User: Which surface of the target, a bacterial cupin type-2 domain-containing protein, does this nanobody cover?

Target: MILKRAYDVTPQKISTDKVRGVRKRVLIGLKDAPNFVMRLFTVEPGGLIDRHSHPWEHEIFVLKGKLTVLKEQGEETVEEGFYIFVEPNEIHGFRNDTDSEVEFLCLIPKEGGE

Starting nanobody: QVQLVESGGGLVQPGGSLRLSCAASGFTVSSSAMTWVRQAPGKGPEWIAVIAGDKAFDLTDSTKGRFTISRDNAKNTLYLQMTSLKPEDTALYYCAKLEGEFGIPLYRGPGTQVTVSS

Computed backbone of the complex, before any changes:
Amino acid sequence: MILKRAYDVTPQKISTDKVRGVRKRVLIGLKDAPNFVMRLFTVEPGGLIDRHSHPWEHEIFVLKGKLTVLKEQGEETVEEGFYIFVEPNEIHGFRNDTDSEVEFLCLIPKEGGE
Amino acid sequence: QVQLVESGGGLVQPGGSLRLSCAASGFTVSSSAMTWVRQAPGKGPEWIAVIAGDKAFDLTDSTKGRFTISRDNAKNTLYLQMTSLKPEDTALYYCAKLEGEFGIPLYRGPGTQVTVSS
Repeated sequence: MILKRAYDVTPQKISTDKVRGVRKRVLIGLKDAPNFVMRLFTVEPGGLIDRHSHPWEHEIFVLKGKLTVLKEQGEETVEEGFYIFVEPNEIHGFRNDTDSEVEFLCLIPKEGGE
Repeated sequence: QVQLVESGGGLVQPGGSLRLSCAASGFTVSSSAMTWVRQAPGKGPEWIAVIAGDKAFDLTDSTKGRFTISRDNAKNTLYLQMTSLKPEDTALYYCAKLEGEFGIPLYRGPGTQVTVSS
């Protein structure tokens, strides 16, 4: 059994051509669980996860702030308390258009890695 | 400089086997999520399998049980072992290095053609 505070996990900063202003905490990883990975993402003001797709789903819960969800066509802003299901192969991305941090919990199956 | 180069494709009869290779330079394959993707004319890309760390997963039912992803860390090379090949497996096959948090392809090879024909 694991009982720990999420913020005690040191975040990893993610910066690539397609992702900026994002920090990741792997709360439950593949070393601990065989089927699913639980990650906490922090998106800084102006942070971006660009549009992409892959053959696995995301299950997401918005914990803090207002998150802009990028769809194949258009975008939609959601806030704390919203849940998001991204289907396998669905084009998606995320942006923080606000001046405060956005946080969301994200679950992916084991084939998505950590 | 990251580079991926596929080889081992060709013309093969139905029921045959091939092993595709993806030679990597500029990064270590064992520290990255790596995938094989195929694209047939007139179809979208199909992700076949992924390997990350010591774990490998099939990503499509159409090749499950017939195709196996693996790697050789000493040679910094990714493989796709293909068996029981069918005409519908005819496609351009390429390997890709993924951004591990989001499955975004960072680098791809030019691909190797596999043609399954009687």

Expert: It covers a pocket of strands and loops, lined with hydrophobic residues and histidines, and extends over an adjoining loop to a short helix. CDR3 occupies the pocket, while CDR2 and the framework lie alongside. All structures and binding effects here are computed, with none measured experimentally. Numbering runs sequentially along each chain, without an antibody scheme.

User: What happens on changing the binder's glycine 103 to isoleucine?

Expert: This swap is expected to reduce affinity. Gly103, in CDR3, grazes the target's Ser53, His54 and Trp56. The variant cannot be placed reliably, perhaps because a branched side chain lacks room there.

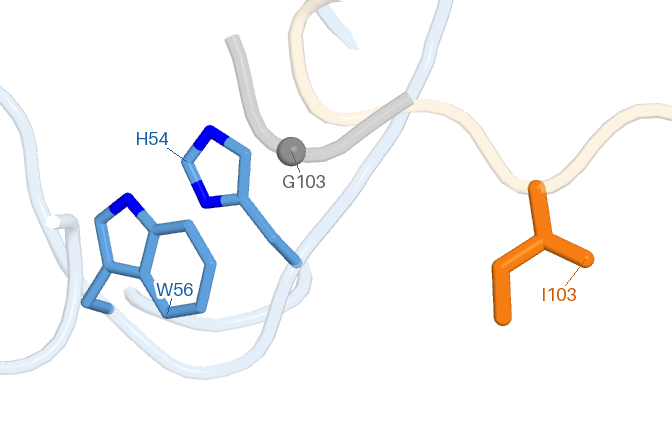
Glycine 103 to isoleucine, overlaid on the parent's pose near target His54 and Trp56, with the old residue gray, the new orange and the target blue. In every panel, a dashed line is a polar contact in that particular model; a bond that most other predictions lack is treated as absent in the text.

User: And leucine 59 to arginine?

Expert: That is also expected to reduce affinity. Leu59, in CDR2, rests against the target's Pro55 and Glu111. Arginine might in principle pair with the glutamate, but no dependable pose emerges, suggesting that nonpolar packing matters more.

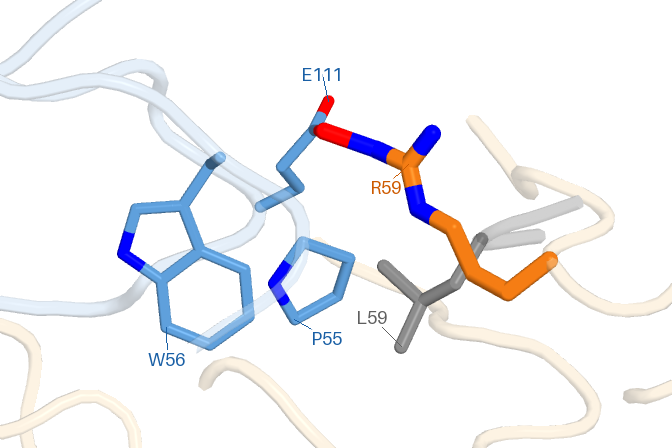
Leucine 59 to arginine, beside target Pro55, Trp56 and Glu111.

User: What about lysine 55 to leucine?

Expert: Predicted affinity is essentially unchanged. In CDR2, Lys55 only brushes the target's Leu30, whereas leucine settles against it, and binder Phe102 gains contact with target Ile14. The extra packing brings no evident benefit, so the parent sequence keeps lysine.

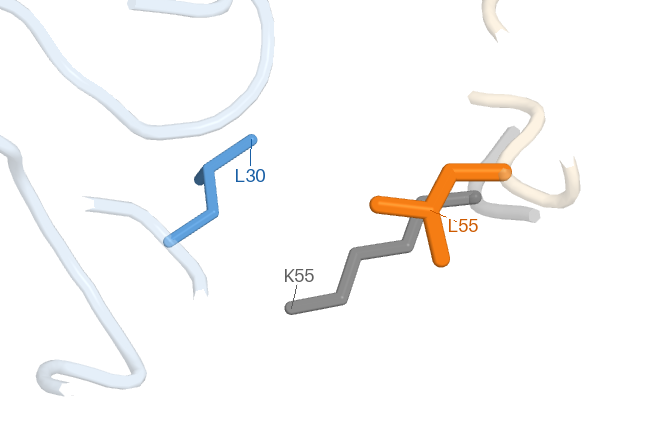
Lysine 55 to leucine, beside target Leu30.

User: Suppose a step combines glycine 100 to threonine with phenylalanine 102 to tyrosine?

Expert: Together they are expected to reduce affinity. In CDR3, Gly100 skims the target's Gly112, while Phe102 nestles among target Val19, Phe41 and Ile49 and makes a backbone hydrogen bond to His52. The variant's placement is uncertain, and this step cannot separate the two swaps.

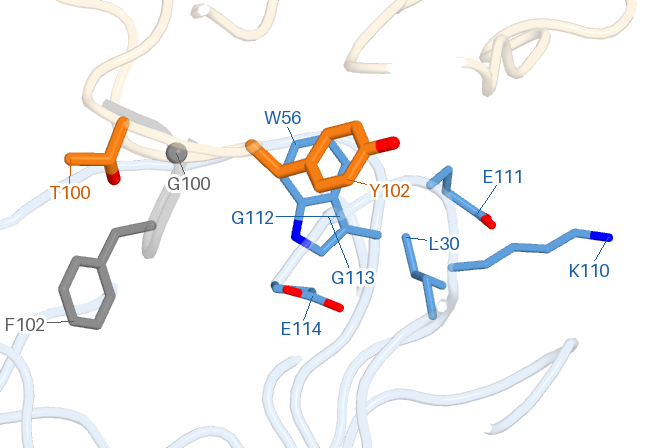
Glycine 100 to threonine and phenylalanine 102 to tyrosine, overlaid on the parent's pose, with target Leu30, Trp56 and Lys110 through Glu114.

User: Then phenylalanine 102 to tyrosine alone?

Expert: By itself it is expected to reduce affinity, and the binding geometry is unresolved. Tyrosine adds only a hydroxyl, which may be costly to bury among the target's Val19, Phe41 and Ile49.

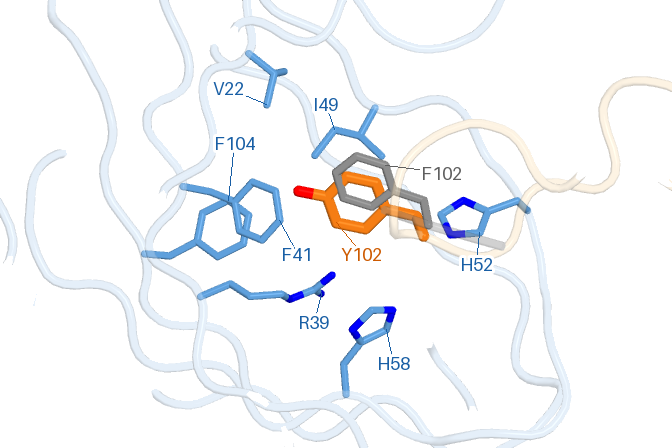
Phenylalanine 102 to tyrosine, amid target residues including Phe41, Ile49, His52 and His58.

User: How does phenylalanine 57 to tyrosine fare with leucine 59 to arginine?

Expert: The pair is expected to reduce affinity. Phe57, in CDR2, lies against the target's helical Lys110 and Glu111, sharing the latter with binder Leu59. The new contacts cannot be trusted, and since arginine is unfavorable alone, tyrosine's own effect remains unknown.

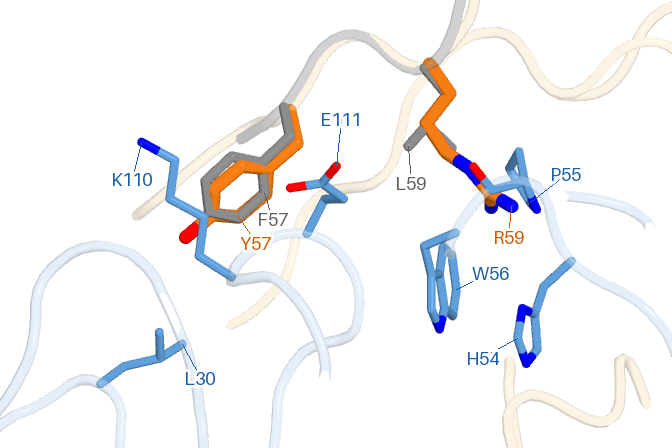
Phenylalanine 57 to tyrosine and leucine 59 to arginine, overlaid on the parent's pose near target Pro55, Lys110 and Glu111.

User: What does leucine 59 to valine do?

Expert: Reduced affinity is expected, with no well-defined pose. Valine remains hydrophobic but is shorter and branches nearer the backbone, so it may fit less well against the target's Pro55 and Glu111.

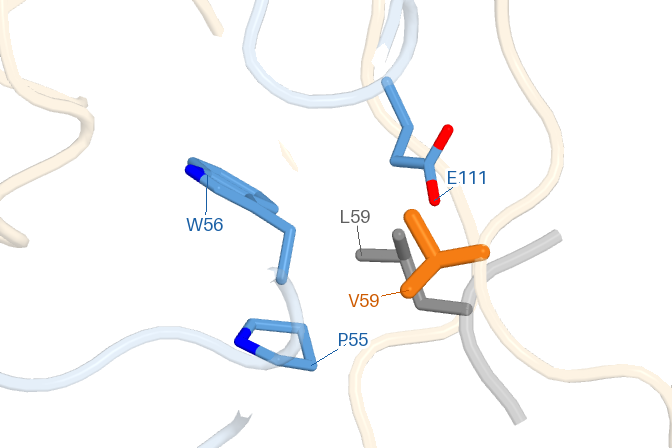
Leucine 59 to valine, near target Pro55, Trp56 and Glu111.

User: And leucine 59 to methionine, plus glutamate 99 to glutamine?

Expert: This step is expected to reduce affinity, leaving the starting design as the parent sequence. Methionine puts a more flexible chain where leucine meets target Pro55 and Glu111, while glutamine removes the charge from a CDR3 residue touching target Thr16. The variant has no reliable pose, and neither swap can be singled out.

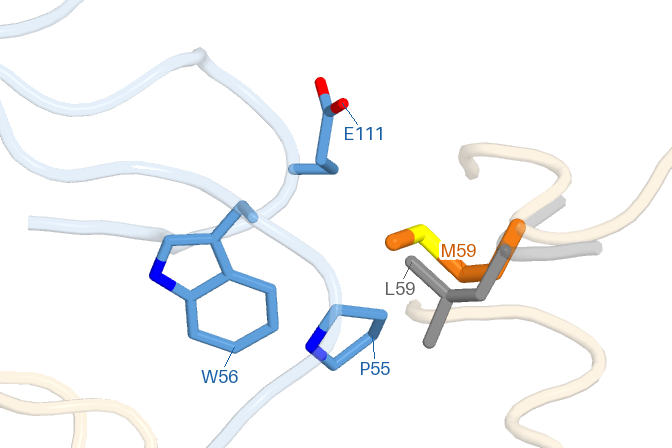
Leucine 59 to methionine, near target Pro55, Trp56 and Glu111.

User: What about glycine 100 to proline?

Expert: Proline is expected to enhance affinity, and it enters the parent sequence. Glycine grazes the target's Gly112, and proline only brushes Gly112 and Glu114, so contacts explain little. Its ring may stiffen CDR3 in a suitable shape.

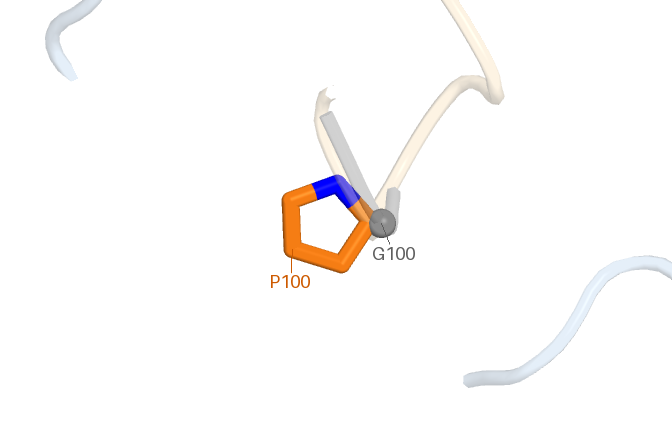
Glycine 100 to proline, with no target residue close enough to draw.

User: And glutamate 101 to alanine?

Expert: This swap is expected to enhance affinity greatly, and it is carried forward. Glu101, in CDR3, touches the target's Ile14 and Lys24, forming a salt bridge with the lysine. Alanine gives up that bridge, sits against Lys24 and Phe41, and keeps the backbone hydrogen bond to target Arg39. Plausibly, stripping water from glutamate at this partly hydrophobic site costs more than the salt bridge repays.

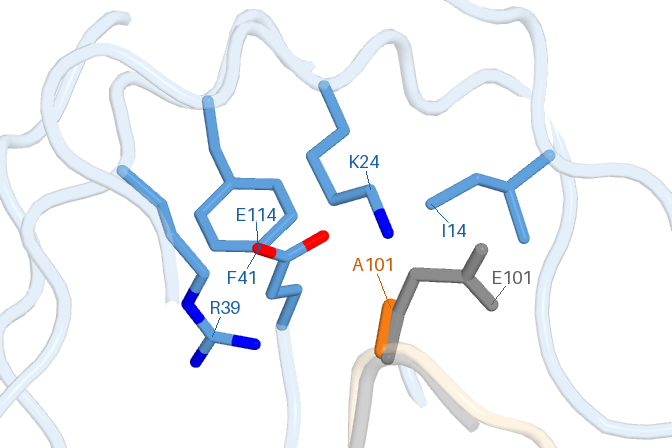
Glutamate 101 to alanine, with target Ile14, Lys24, Arg39, Phe41 and Glu114.

User: What follows from leucine 59 to arginine with isoleucine 104 to leucine?

Expert: A large reduction in affinity is expected. In the parent sequence, Leu59 now contacts target Pro55, Trp56 and Glu111, while Ile104 in CDR3 leans on target Lys18 and His52. The variant finds no convincing placement. Arginine is a likely contributor, but the swap at 104 is not isolated.

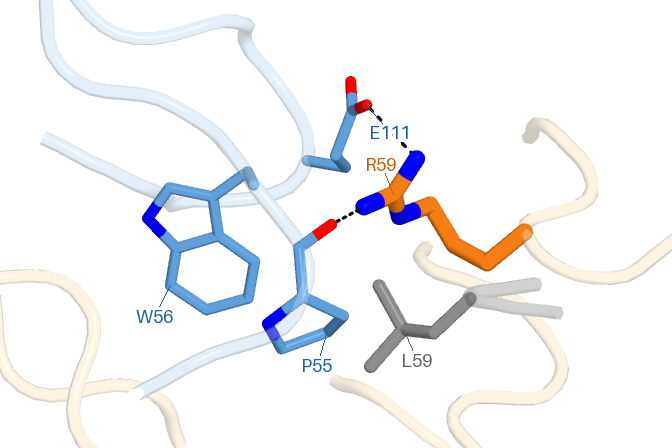
Leucine 59 to arginine, with target Pro55, Trp56 and Glu111.

User: How about phenylalanine 102 to leucine and isoleucine 104 to tyrosine?

Expert: These are expected to reduce affinity sharply. Phe102 now meets the target's Val19, Val22, Phe41 and Ile49, with backbone hydrogen bonds to His52 and His54. Leucine may underfill that pocket, or tyrosine may crowd target Lys18 and His52, but the modelled complex is too uncertain to say.

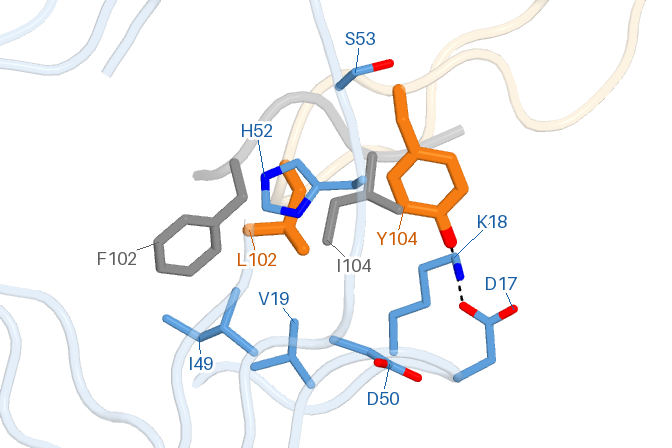
Phenylalanine 102 to leucine and isoleucine 104 to tyrosine, near target Lys18, Val19, Ile49 and His52.

User: And phenylalanine 102 to tryptophan with proline 105 to isoleucine?

Expert: The combination is expected to enhance affinity, and both swaps join the parent sequence. Tryptophan keeps the backbone hydrogen bonds and most pocket contacts, losing target Val22 but adding packing against His52, His58, Phe94 and Phe104. Position 105, also in CDR3, has no persistent target contact before or after. This step alone cannot assign the credit.

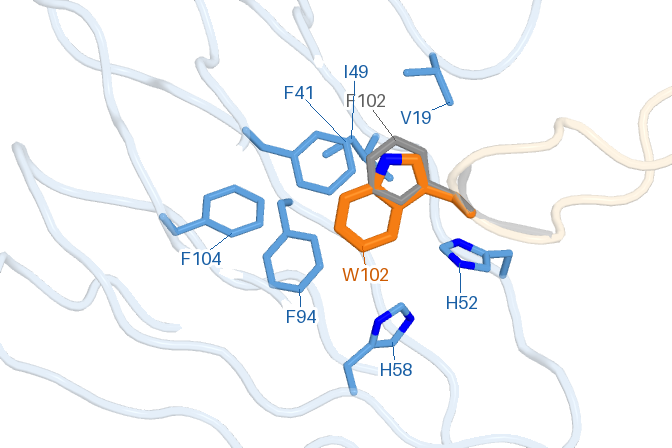
Phenylalanine 102 to tryptophan, among target Val19, Phe41, Ile49, His52, His58, Phe94 and Phe104.

User: What if only tryptophan 102 to phenylalanine is applied?

Expert: Affinity is expected to stay about level, so tryptophan remains. Phenylalanine resumes its earlier contacts, and binder Glu99 picks up target Ile14. Either ring seems to serve, which suggests that Ile105 supplies much of the preceding gain, perhaps through loop shape.

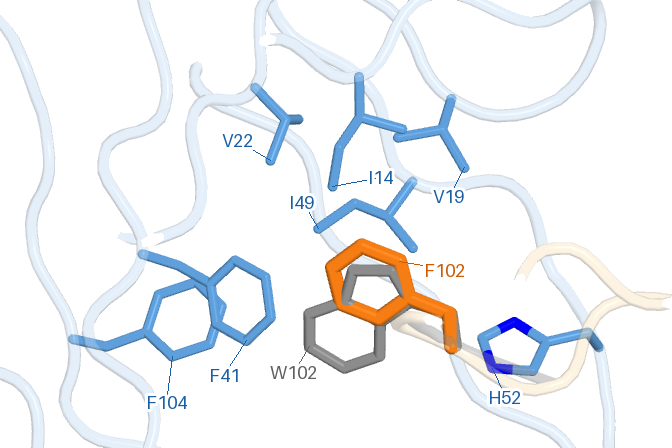
Tryptophan 102 to phenylalanine, among target residues including Ile14, Val19, Val22, Phe41 and Ile49.

User: What about leucine 59 to isoleucine?

Expert: Isoleucine is expected to reduce affinity. It retains the target's Pro55 and Glu111 but loses Trp56, so leucine's branching pattern appears to suit this patch better.

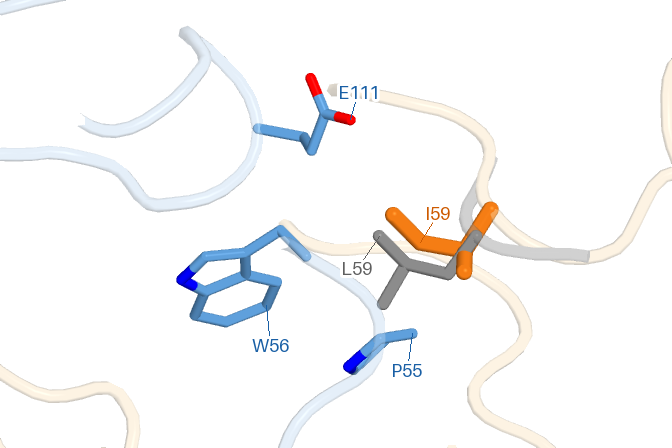
Leucine 59 to isoleucine, beside target Pro55, Trp56 and Glu111.

User: And glycine 103 to glutamate?

Expert: That is expected to reduce affinity substantially. Glycine lightly touches the target's Ser53, His54 and Trp56, whereas glutamate presses on Trp56. Binder Ala101 trades target Lys24 for Ile14, and binder Pro100 gains a backbone hydrogen bond to Lys24. These shifts suggest that a side chain here pushes CDR3 out of its favored seat.

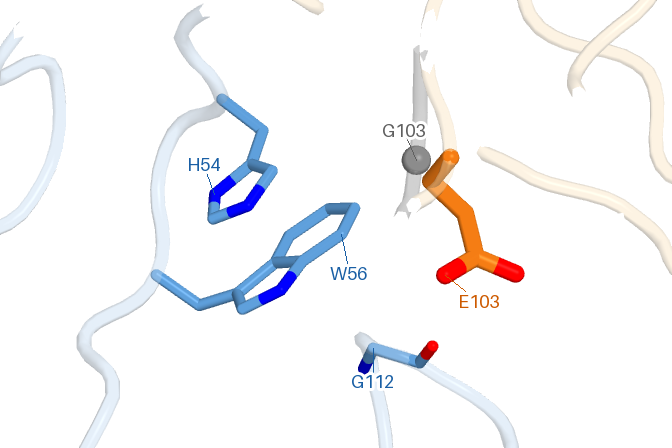
Glycine 103 to glutamate, near target His54, Trp56 and Gly112.

User: Which design ranks highest overall?

Expert: The one carrying Pro100, Ala101, Trp102 and Ile105, a combination expected to enhance affinity greatly over the start, with a confidently modelled interface.

Its sequence: QVQLVESGGGLVQPGGSLRLSCAASGFTVSSSAMTWVRQAPGKGPEWIAVIAGDKAFDLTDSTKGRFTISRDNAKNTLYLQMTSLKPEDTALYYCAKLEPAWGIILYRGPGTQVTVSS

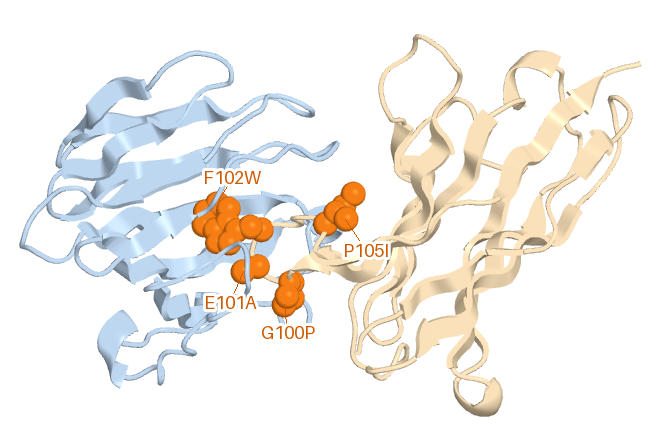
The whole final complex, with the target pale blue, the binder pale orange and side chains that differ from the start as orange spheres.

User: So what does this target want from a binder?

Expert: The predictions favor phenylalanine or tryptophan at binder position 102, filling the pocket around target Val19, Phe41 and Ile49, with backbone hydrogen bonds to His52 and His54. Around that anchor they favor proline at 100, a small nonpolar alanine at 101, glycine at 103 and probably isoleucine at 105. Binder Glu99, Ile104 and Leu106 add contacts along the target loop from Thr16 to Val19, though none is varied alone.

Beside the pocket, framework Trp47 and CDR2 Leu59 cover target Pro55 and Trp56, binder Phe57 meets the helix, and lysine or leucine at 55 serves against target Leu30. The predictions argue against arginine, valine or isoleucine at 59, glutamate at 101 despite its salt bridge, tyrosine at 102, and bulky or charged side chains at 103.